Biochemist: The target is an interleukin from Theria, possibly just one domain of it: MWLLWAVLALAHSVGGPGPPSCPWEPFAGLVAVMEDLGSRNDGTLYTPDSLSVCPKEVLHCFVLELSVIGYEEGPLTGRTVNRLKRSLEQLATHLWGPRGGAASGPCPLCEGHPERPVPQFLAKLLELLQVACAGAHRAG

The starting design is a 66-residue minibinder: DDQLFEFARFLASYIAARMGKSVDPEEVGKEAKKKFEKYIKETGEDDEVKAVMKLVKIIKEIIKAQ

Folding the sequences together gives this model.
């Protein structure tokens, strides 16, 4: 993943393309949650496949499903997940501004998205955030 | 400006919280960055996933030693 490349490039002090301009906290938060929950495979979550058409609505769907993880996993995980949720809201403001991220087409209800096991849900969220930040990096 | 430190600091904060440990994330992040940079310099590791997983492991060991 190119975000992880940025970490490696900084460690090597290379002069290649800089990292994306996105905040790092949501990525660190996701990596930490994925590391802890990556072996859990009971249950499924509604997992959007793209932010392109409905960026705010889809991100909201991810945040709702994160609340399910936080509720089911207990108070330590719940607090960690709440931090991650707030960092995702800050990332959304960074990516699209307070007025941006408008839908460009029909938006399914959150329950209209495919169900995926928790590790796949977390990996998809990480993928979509990296794609969104790569677009912001090229634009900027 | 020090994006590796910022990533490591946030990662340390999240990992410590999940482990139920009270740590100073800035101090853990500083130590983790130094150990990670040494690892990369000594091994030449260029696989992104392996590198991030090593950073996570380094942070977990630092927190456990607290």
């Amino acid at each position: 993943m190119w975000l992880l490349w940025a970490v490696l490039a900084l460690a090597h002090s290379v002069g290649g393309p800089g990292p994306p301009s996105c905040p790092w906290e949501p990525f660190a938060g996701l990596v930490a949650v994925m590391e802890d929950l990556g072996s859990r495979n009971d249950g499924t979550l509604y997992t959007p496949d793209s932010l392109s058409v409905c960026p705010k609505e889809v991100l909201h769907c991810f945040v709702l499903e994160l609340s399910v993880i936080g509720y089911e996993e207990g108070p330590l995980t719940g607090r960690t997940v709440n931090r991650l949720k707030r960092s995702l809201e800050q990332l959304a403001t960074h990516l699209w501004g307070p007025r941006g991220g408008a839908a460009s087409g029909p938006c399914p209800l959150c329950e209209g998205h495919p169900e995926r096991p928790v590790p796949q849900f977390l990996a998809k969220l990480l993928e979509l955030l990296q794609v969104a930040c790569a677009g912001a990096h090229r634009a900027g | 400006d020090d994006q590796l430190f910022e990533f490591a600091r946030f990662l340390a904060s999240y990992i410590a919280a999940r482990m139920g440990k009270s740590v100073d994330p800035e101090e853990v992040g500083k130590e983790a960055k130094k150990k990670f940079e040494k690892y990369i310099k000594e091994t030449g590791e260029d696989d992104e996933v392996k590198a991030v997983m090593k950073l996570v492991k380094i942070i977990k060991e630092i927190i456990k030693a607290q």

Structural biologist: Every structure and binding effect here is a computed prediction, presumably a reasonable guess, but never a measurement.

Biochemist: The first step is G20R/V56Y. The binder's loop residue Gly20 has no lasting target contact, while Val56, in helix 3, rests against target Glu35. Any binding penalty?

Structural biologist: Yes, a large predicted penalty, and the complex can no longer be modelled reliably. Tyrosine may crowd the interface, or the loop may need glycine's flexibility; the pair doesn't tell us which.

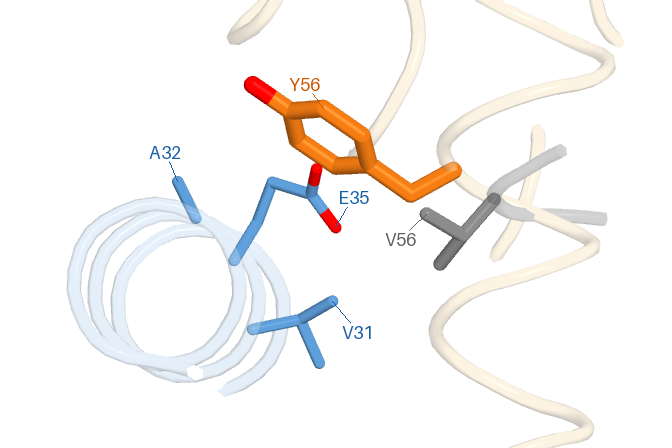
V56Y near target Val31, Ala32 and Glu35, with the old side chain gray, the new one orange and target residues blue. These views use one predicted model apiece and draw its polar contacts as dashes; the description keeps to bonds found in a majority of the models.

Biochemist: Phe36, in the binder's helix 2, touches target Val7 and Ala11. What happens to affinity with F36V?

Structural biologist: Predicted affinity falls steeply, with no dependable placement of the binder. Valine probably cannot fill the ring's space against that nonpolar patch.

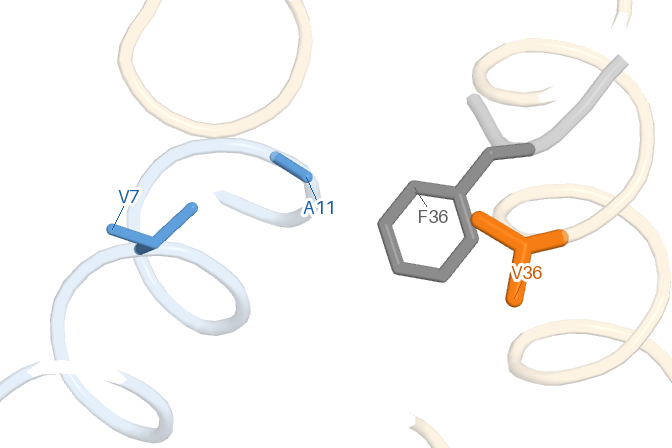
F36V beside target Val7 and Ala11.

Biochemist: Binder Glu48, in helix 3, lies against target Met1, Leu4 and Trp5. Does E48R strengthen binding?

Structural biologist: No, modelled binding gets weaker. The binder shifts, arginine meets target Gln130 instead, and binder Phe7 loses target Ala28. Glutamate may suit the start of the target's helix, where exposed backbone NH groups favor negative charge.

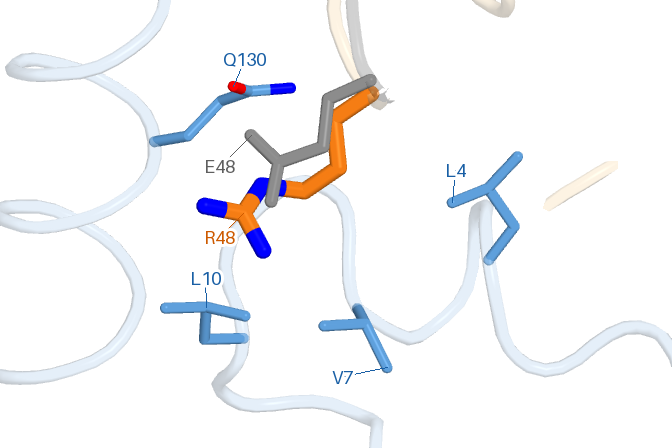
E48R with target Leu4, Val7, Leu10 and Gln130, the old binder superimposed on the new pose.

Biochemist: Any penalty from I40G? The binder's Ile40, in helix 2, contacts target Ala11 and His12.

Structural biologist: Yes, a heavy computed penalty, and the binding mode becomes uncertain. Glycine removes the hydrophobic side chain and may also loosen the helix.

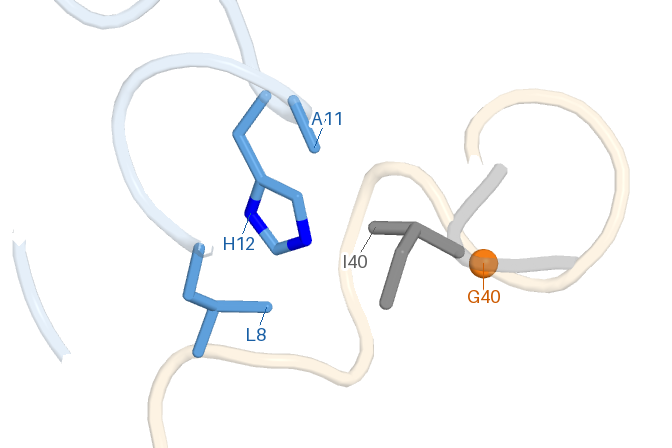
I40G overlaid on the earlier pose, near target Leu8, Ala11 and His12.

Biochemist: What happens to affinity when F36L/I40M replaces both of those binder residues facing target Ala11?

Structural biologist: It is predicted to fall sharply, again without a trustworthy complex. Both replacements are hydrophobic, so shape probably matters too, though neither can be blamed alone.

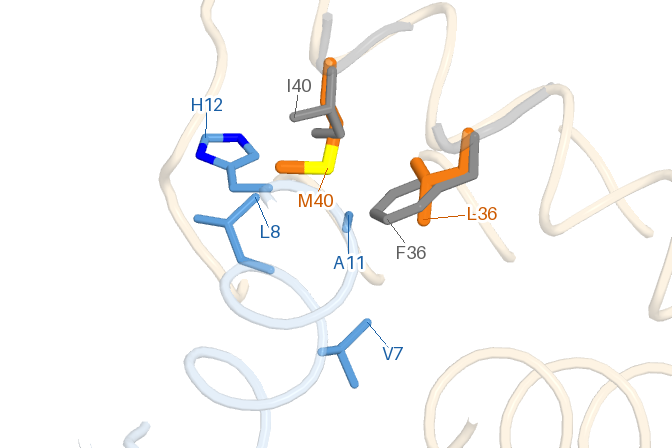
F36L/I40M overlaid on the earlier pose, with target Val7, Leu8, Ala11 and His12.

Biochemist: Binder Asp1 has no stable target contact, and Phe10, in helix 1, touches target Trp24 and Glu25. Does D1Q/F10I strengthen binding?

Structural biologist: Yes, predicted binding strengthens greatly, making this the incumbent, the design later steps build on. Gln1 stays free. Ile10 keeps both partners and adds target Ala28, which binder Tyr14 now reaches too. The smaller side chain may let the helices nestle closer, but its share of the gain isn't isolated.

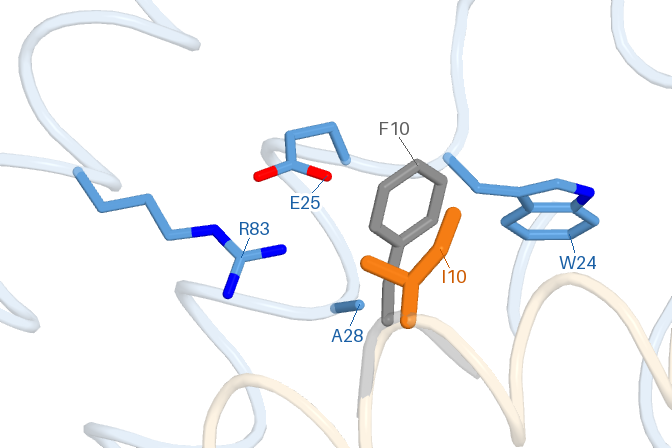
F10I among target Trp24, Glu25, Ala28 and Arg83.

Biochemist: In the incumbent's helix 1, Gln3 touches target Leu10 and Pro19 and hydrogen-bonds to Trp24, while Arg18 lies against target Asp36. Any penalty from Q3L/R18K?

Structural biologist: Yes, a large one in the prediction. Lys18 forms salt bridges with target Glu35 and Asp36, but Leu3, touching target Pro20 and Trp24, cannot make the hydrogen bond, and binder Met53 loses Glu35. Those losses may outweigh the bridges; either replacement could be responsible.

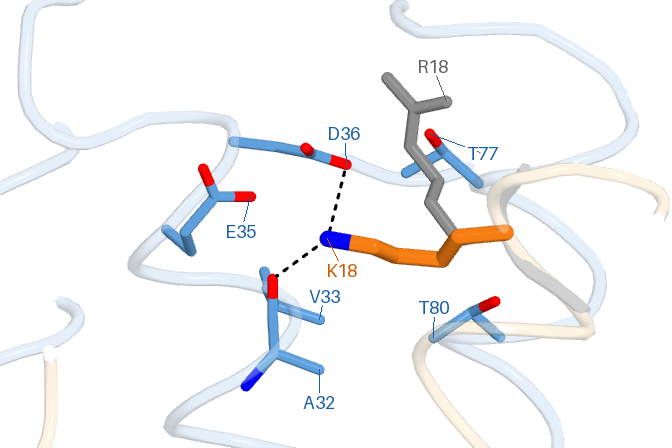
R18K with target Ala32, Glu35, Asp36 and Thr80.

Biochemist: Binder Phe7, in helix 1, sits among target Val7, Trp24, Phe27 and Ala28. What happens to affinity with F7L?

Structural biologist: Computed affinity plunges, and no convincing complex emerges. This partly aromatic pocket seems to need a broad, flat ring that leucine cannot imitate.

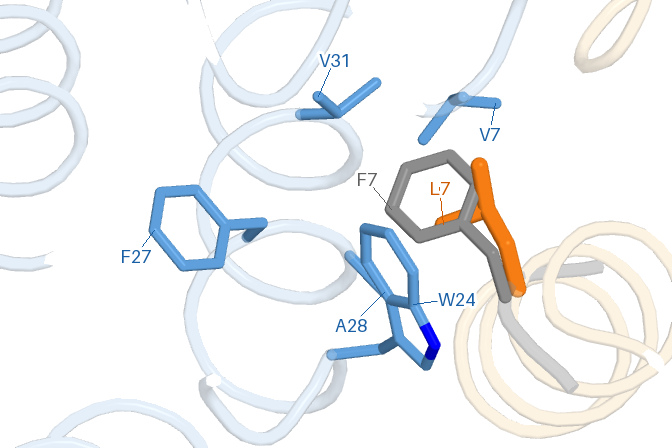
F7L amid target Val7, Trp24, Phe27, Ala28 and Val31.

Biochemist: Binder Glu48 now touches target Leu4, Trp5 and Leu8. Does E48L strengthen binding?

Structural biologist: No, binding is expected to be far weaker, and the binder's position is unresolved. Despite the greasy neighbors, leucine fares poorly, as arginine does, suggesting that the carboxylate itself matters.

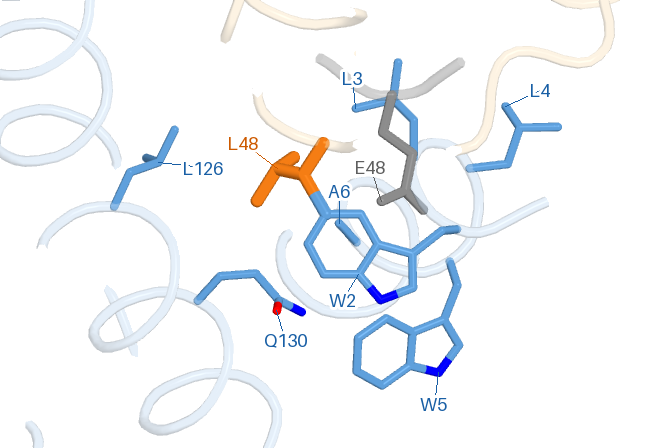
E48L near target Leu3, Leu4, Trp5 and Gln130.

Biochemist: Any penalty from V52L? The binder's Val52, in helix 3, contacts target Leu4 and Val31.

Structural biologist: None; it's a predicted bonus, giving a new incumbent. Leu52 keeps both partners, binder Glu48 gains a hydrogen bond to target Leu4's backbone, and binder Val49 reaches target Met34. Leucine likely fills the hydrophobic space better, and it favors helices more than valine does.

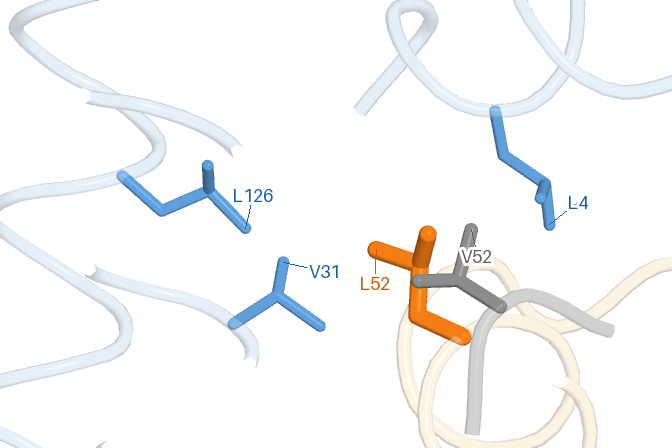
V52L with target Leu4, Val31 and Leu126.

Biochemist: Binder Tyr14, in helix 1, hydrogen-bonds to target Glu25 and spreads over Ala28, Gly29, Ala32, Thr80 and Arg83. What happens to affinity with Y14E?

Structural biologist: Modelled affinity falls. Glu14 forms a salt bridge with target Arg83 but gives up the ring's other contacts. A charge pair apparently cannot repay that much lost surface.

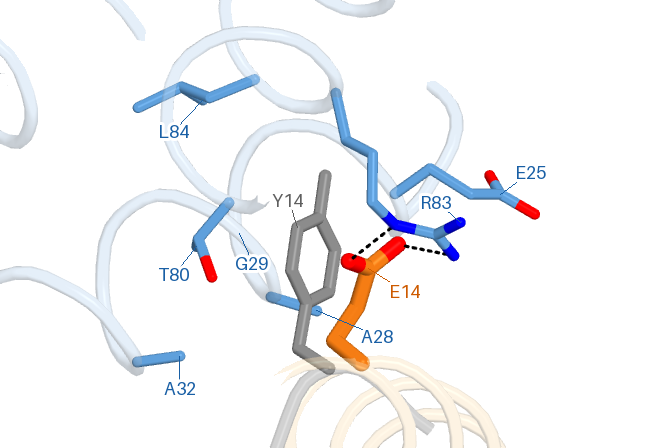
Y14E with target Glu25, Ala28, Gly29, Ala32, Thr80 and Arg83.

Biochemist: Asp2, at the binder's N terminus, has no persistent target contact. Does D2Y strengthen binding?

Structural biologist: No, predicted binding gets much weaker. Tyr2 finds no partner either. Elsewhere, binder Phe7 loses target Val31 and binder Glu48 loses its backbone hydrogen bond, but the contacts don't explain how position 2 causes this.

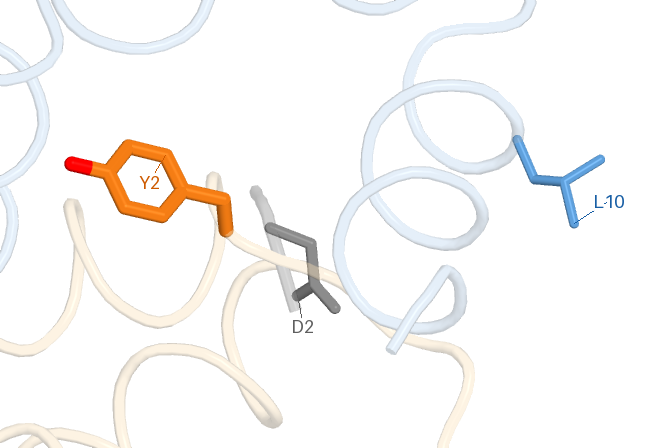
D2Y near target Leu10.

Biochemist: Any penalty from V56A, at the binder position resting against target Glu35?

Structural biologist: None; the prediction shows a bonus, and this becomes the incumbent. Ala56 still touches Glu35, and binder Lys57 and Lys60 now lie against it too, although Leu52 loses target Leu4. A small side chain may let the lysines approach, consistent with the poor showing of the pair containing Tyr56.

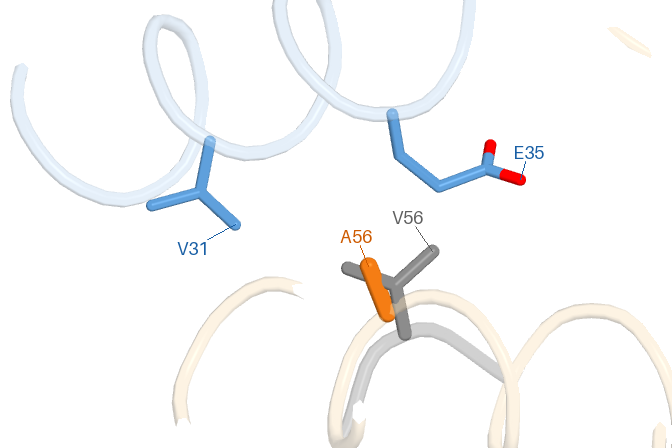
V56A beside target Val31 and Glu35.

Biochemist: The binder's loop residue Asp47 only grazes target Leu4, while Lys60, in helix 3, forms a salt bridge with target Glu35. What happens to affinity with D47S/K60E?

Structural biologist: Predicted affinity drops drastically, leaving no reliable model of the complex. Turning attraction to Glu35 into repulsion is the likely cause, though Ser47 may contribute.

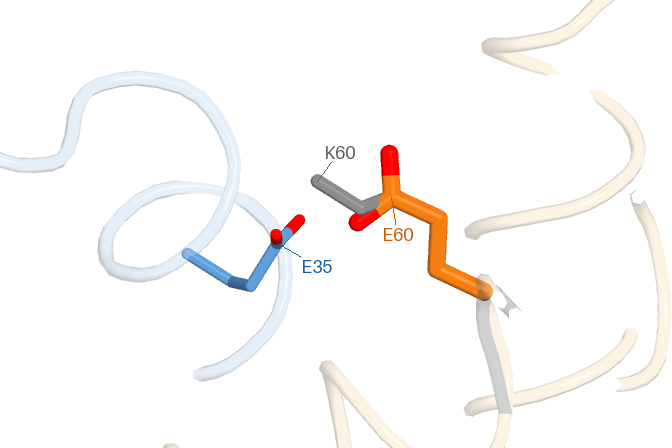
K60E overlaid on the earlier pose, beside target Glu35.

Biochemist: Binder Ile15, in helix 1, just brushes target Ala32. Does I15Y strengthen binding?

Structural biologist: No, computed binding gets far weaker. Tyr15 settles against Ala32 and hydrogen-bonds to target Glu35, but binder Tyr14 loses Ala32, and binder Arg18 loses its bonds to Glu35 and Ala32's backbone. The ring seems to displace more useful neighbors.

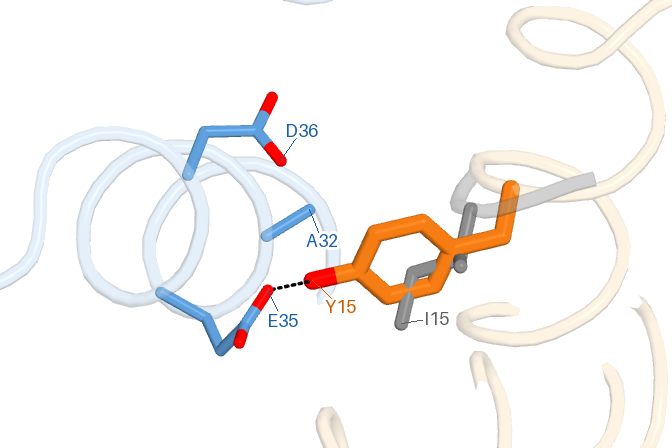
I15Y with target Ala32, Glu35 and Asp36.

Biochemist: Binder Leu52 now touches target Leu3 and Val31. Any penalty from L52G?

Structural biologist: Yes, a severe predicted penalty. Gly52 hardly reaches Val31, probably leaving a gap and a less stable helix. Here the predictions prefer leucine to both valine and glycine.

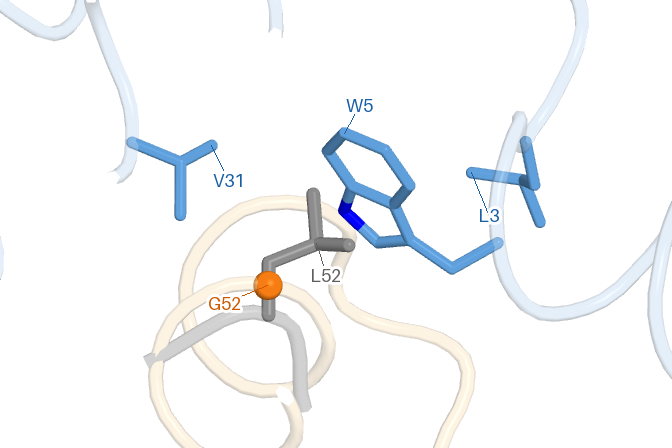
L52G with target Leu3, Trp5 and Val31.

Biochemist: Which design comes out best?

Structural biologist: The incumbent carrying D1Q/F10I/V52L/V56A, with a confidently modelled interface and far better predicted binding than the start: QDQLFEFARILASYIAARMGKSVDPEEVGKEAKKKFEKYIKETGEDDEVKALMKLAKIIKEIIKAQ

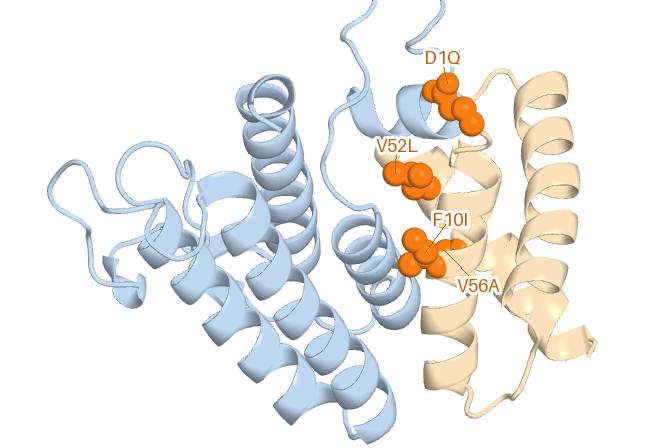
The whole final complex, with the target pale blue, the binder pale orange and side chains that differ from the start as orange spheres.

Biochemist: What does this target want from a binder?

Structural biologist: The predictions favor well-fitted hydrophobic side chains with polar anchors around them. In binder helix 1, that means Phe7 in the pocket by target Trp24 and Phe27, Ile10 and Leu11 over target Ala28, and Tyr14 spanning target Glu25 to Arg83. Binder Gln3 and Ser13 add hydrogen bonds to target Trp24 and Arg83, respectively. Helix 2 does best keeping Phe36 and Ile40.

In helix 3, they favor Glu48 bonding to the target's N-terminal backbone, Leu52 against target Leu3 and Val31, and a small Ala56. Positive charge at binder positions 18 and 60 complements the target's acidic patch at Glu35 and Asp36.

They argue against shrinking the binder's aromatic anchors, putting glycine at 40 or 52, removing the carboxylate at 48, or placing tyrosine at 2 or 15. Bulk at 56 and negative charge at 60 also look unfavorable, though each appears only alongside another replacement.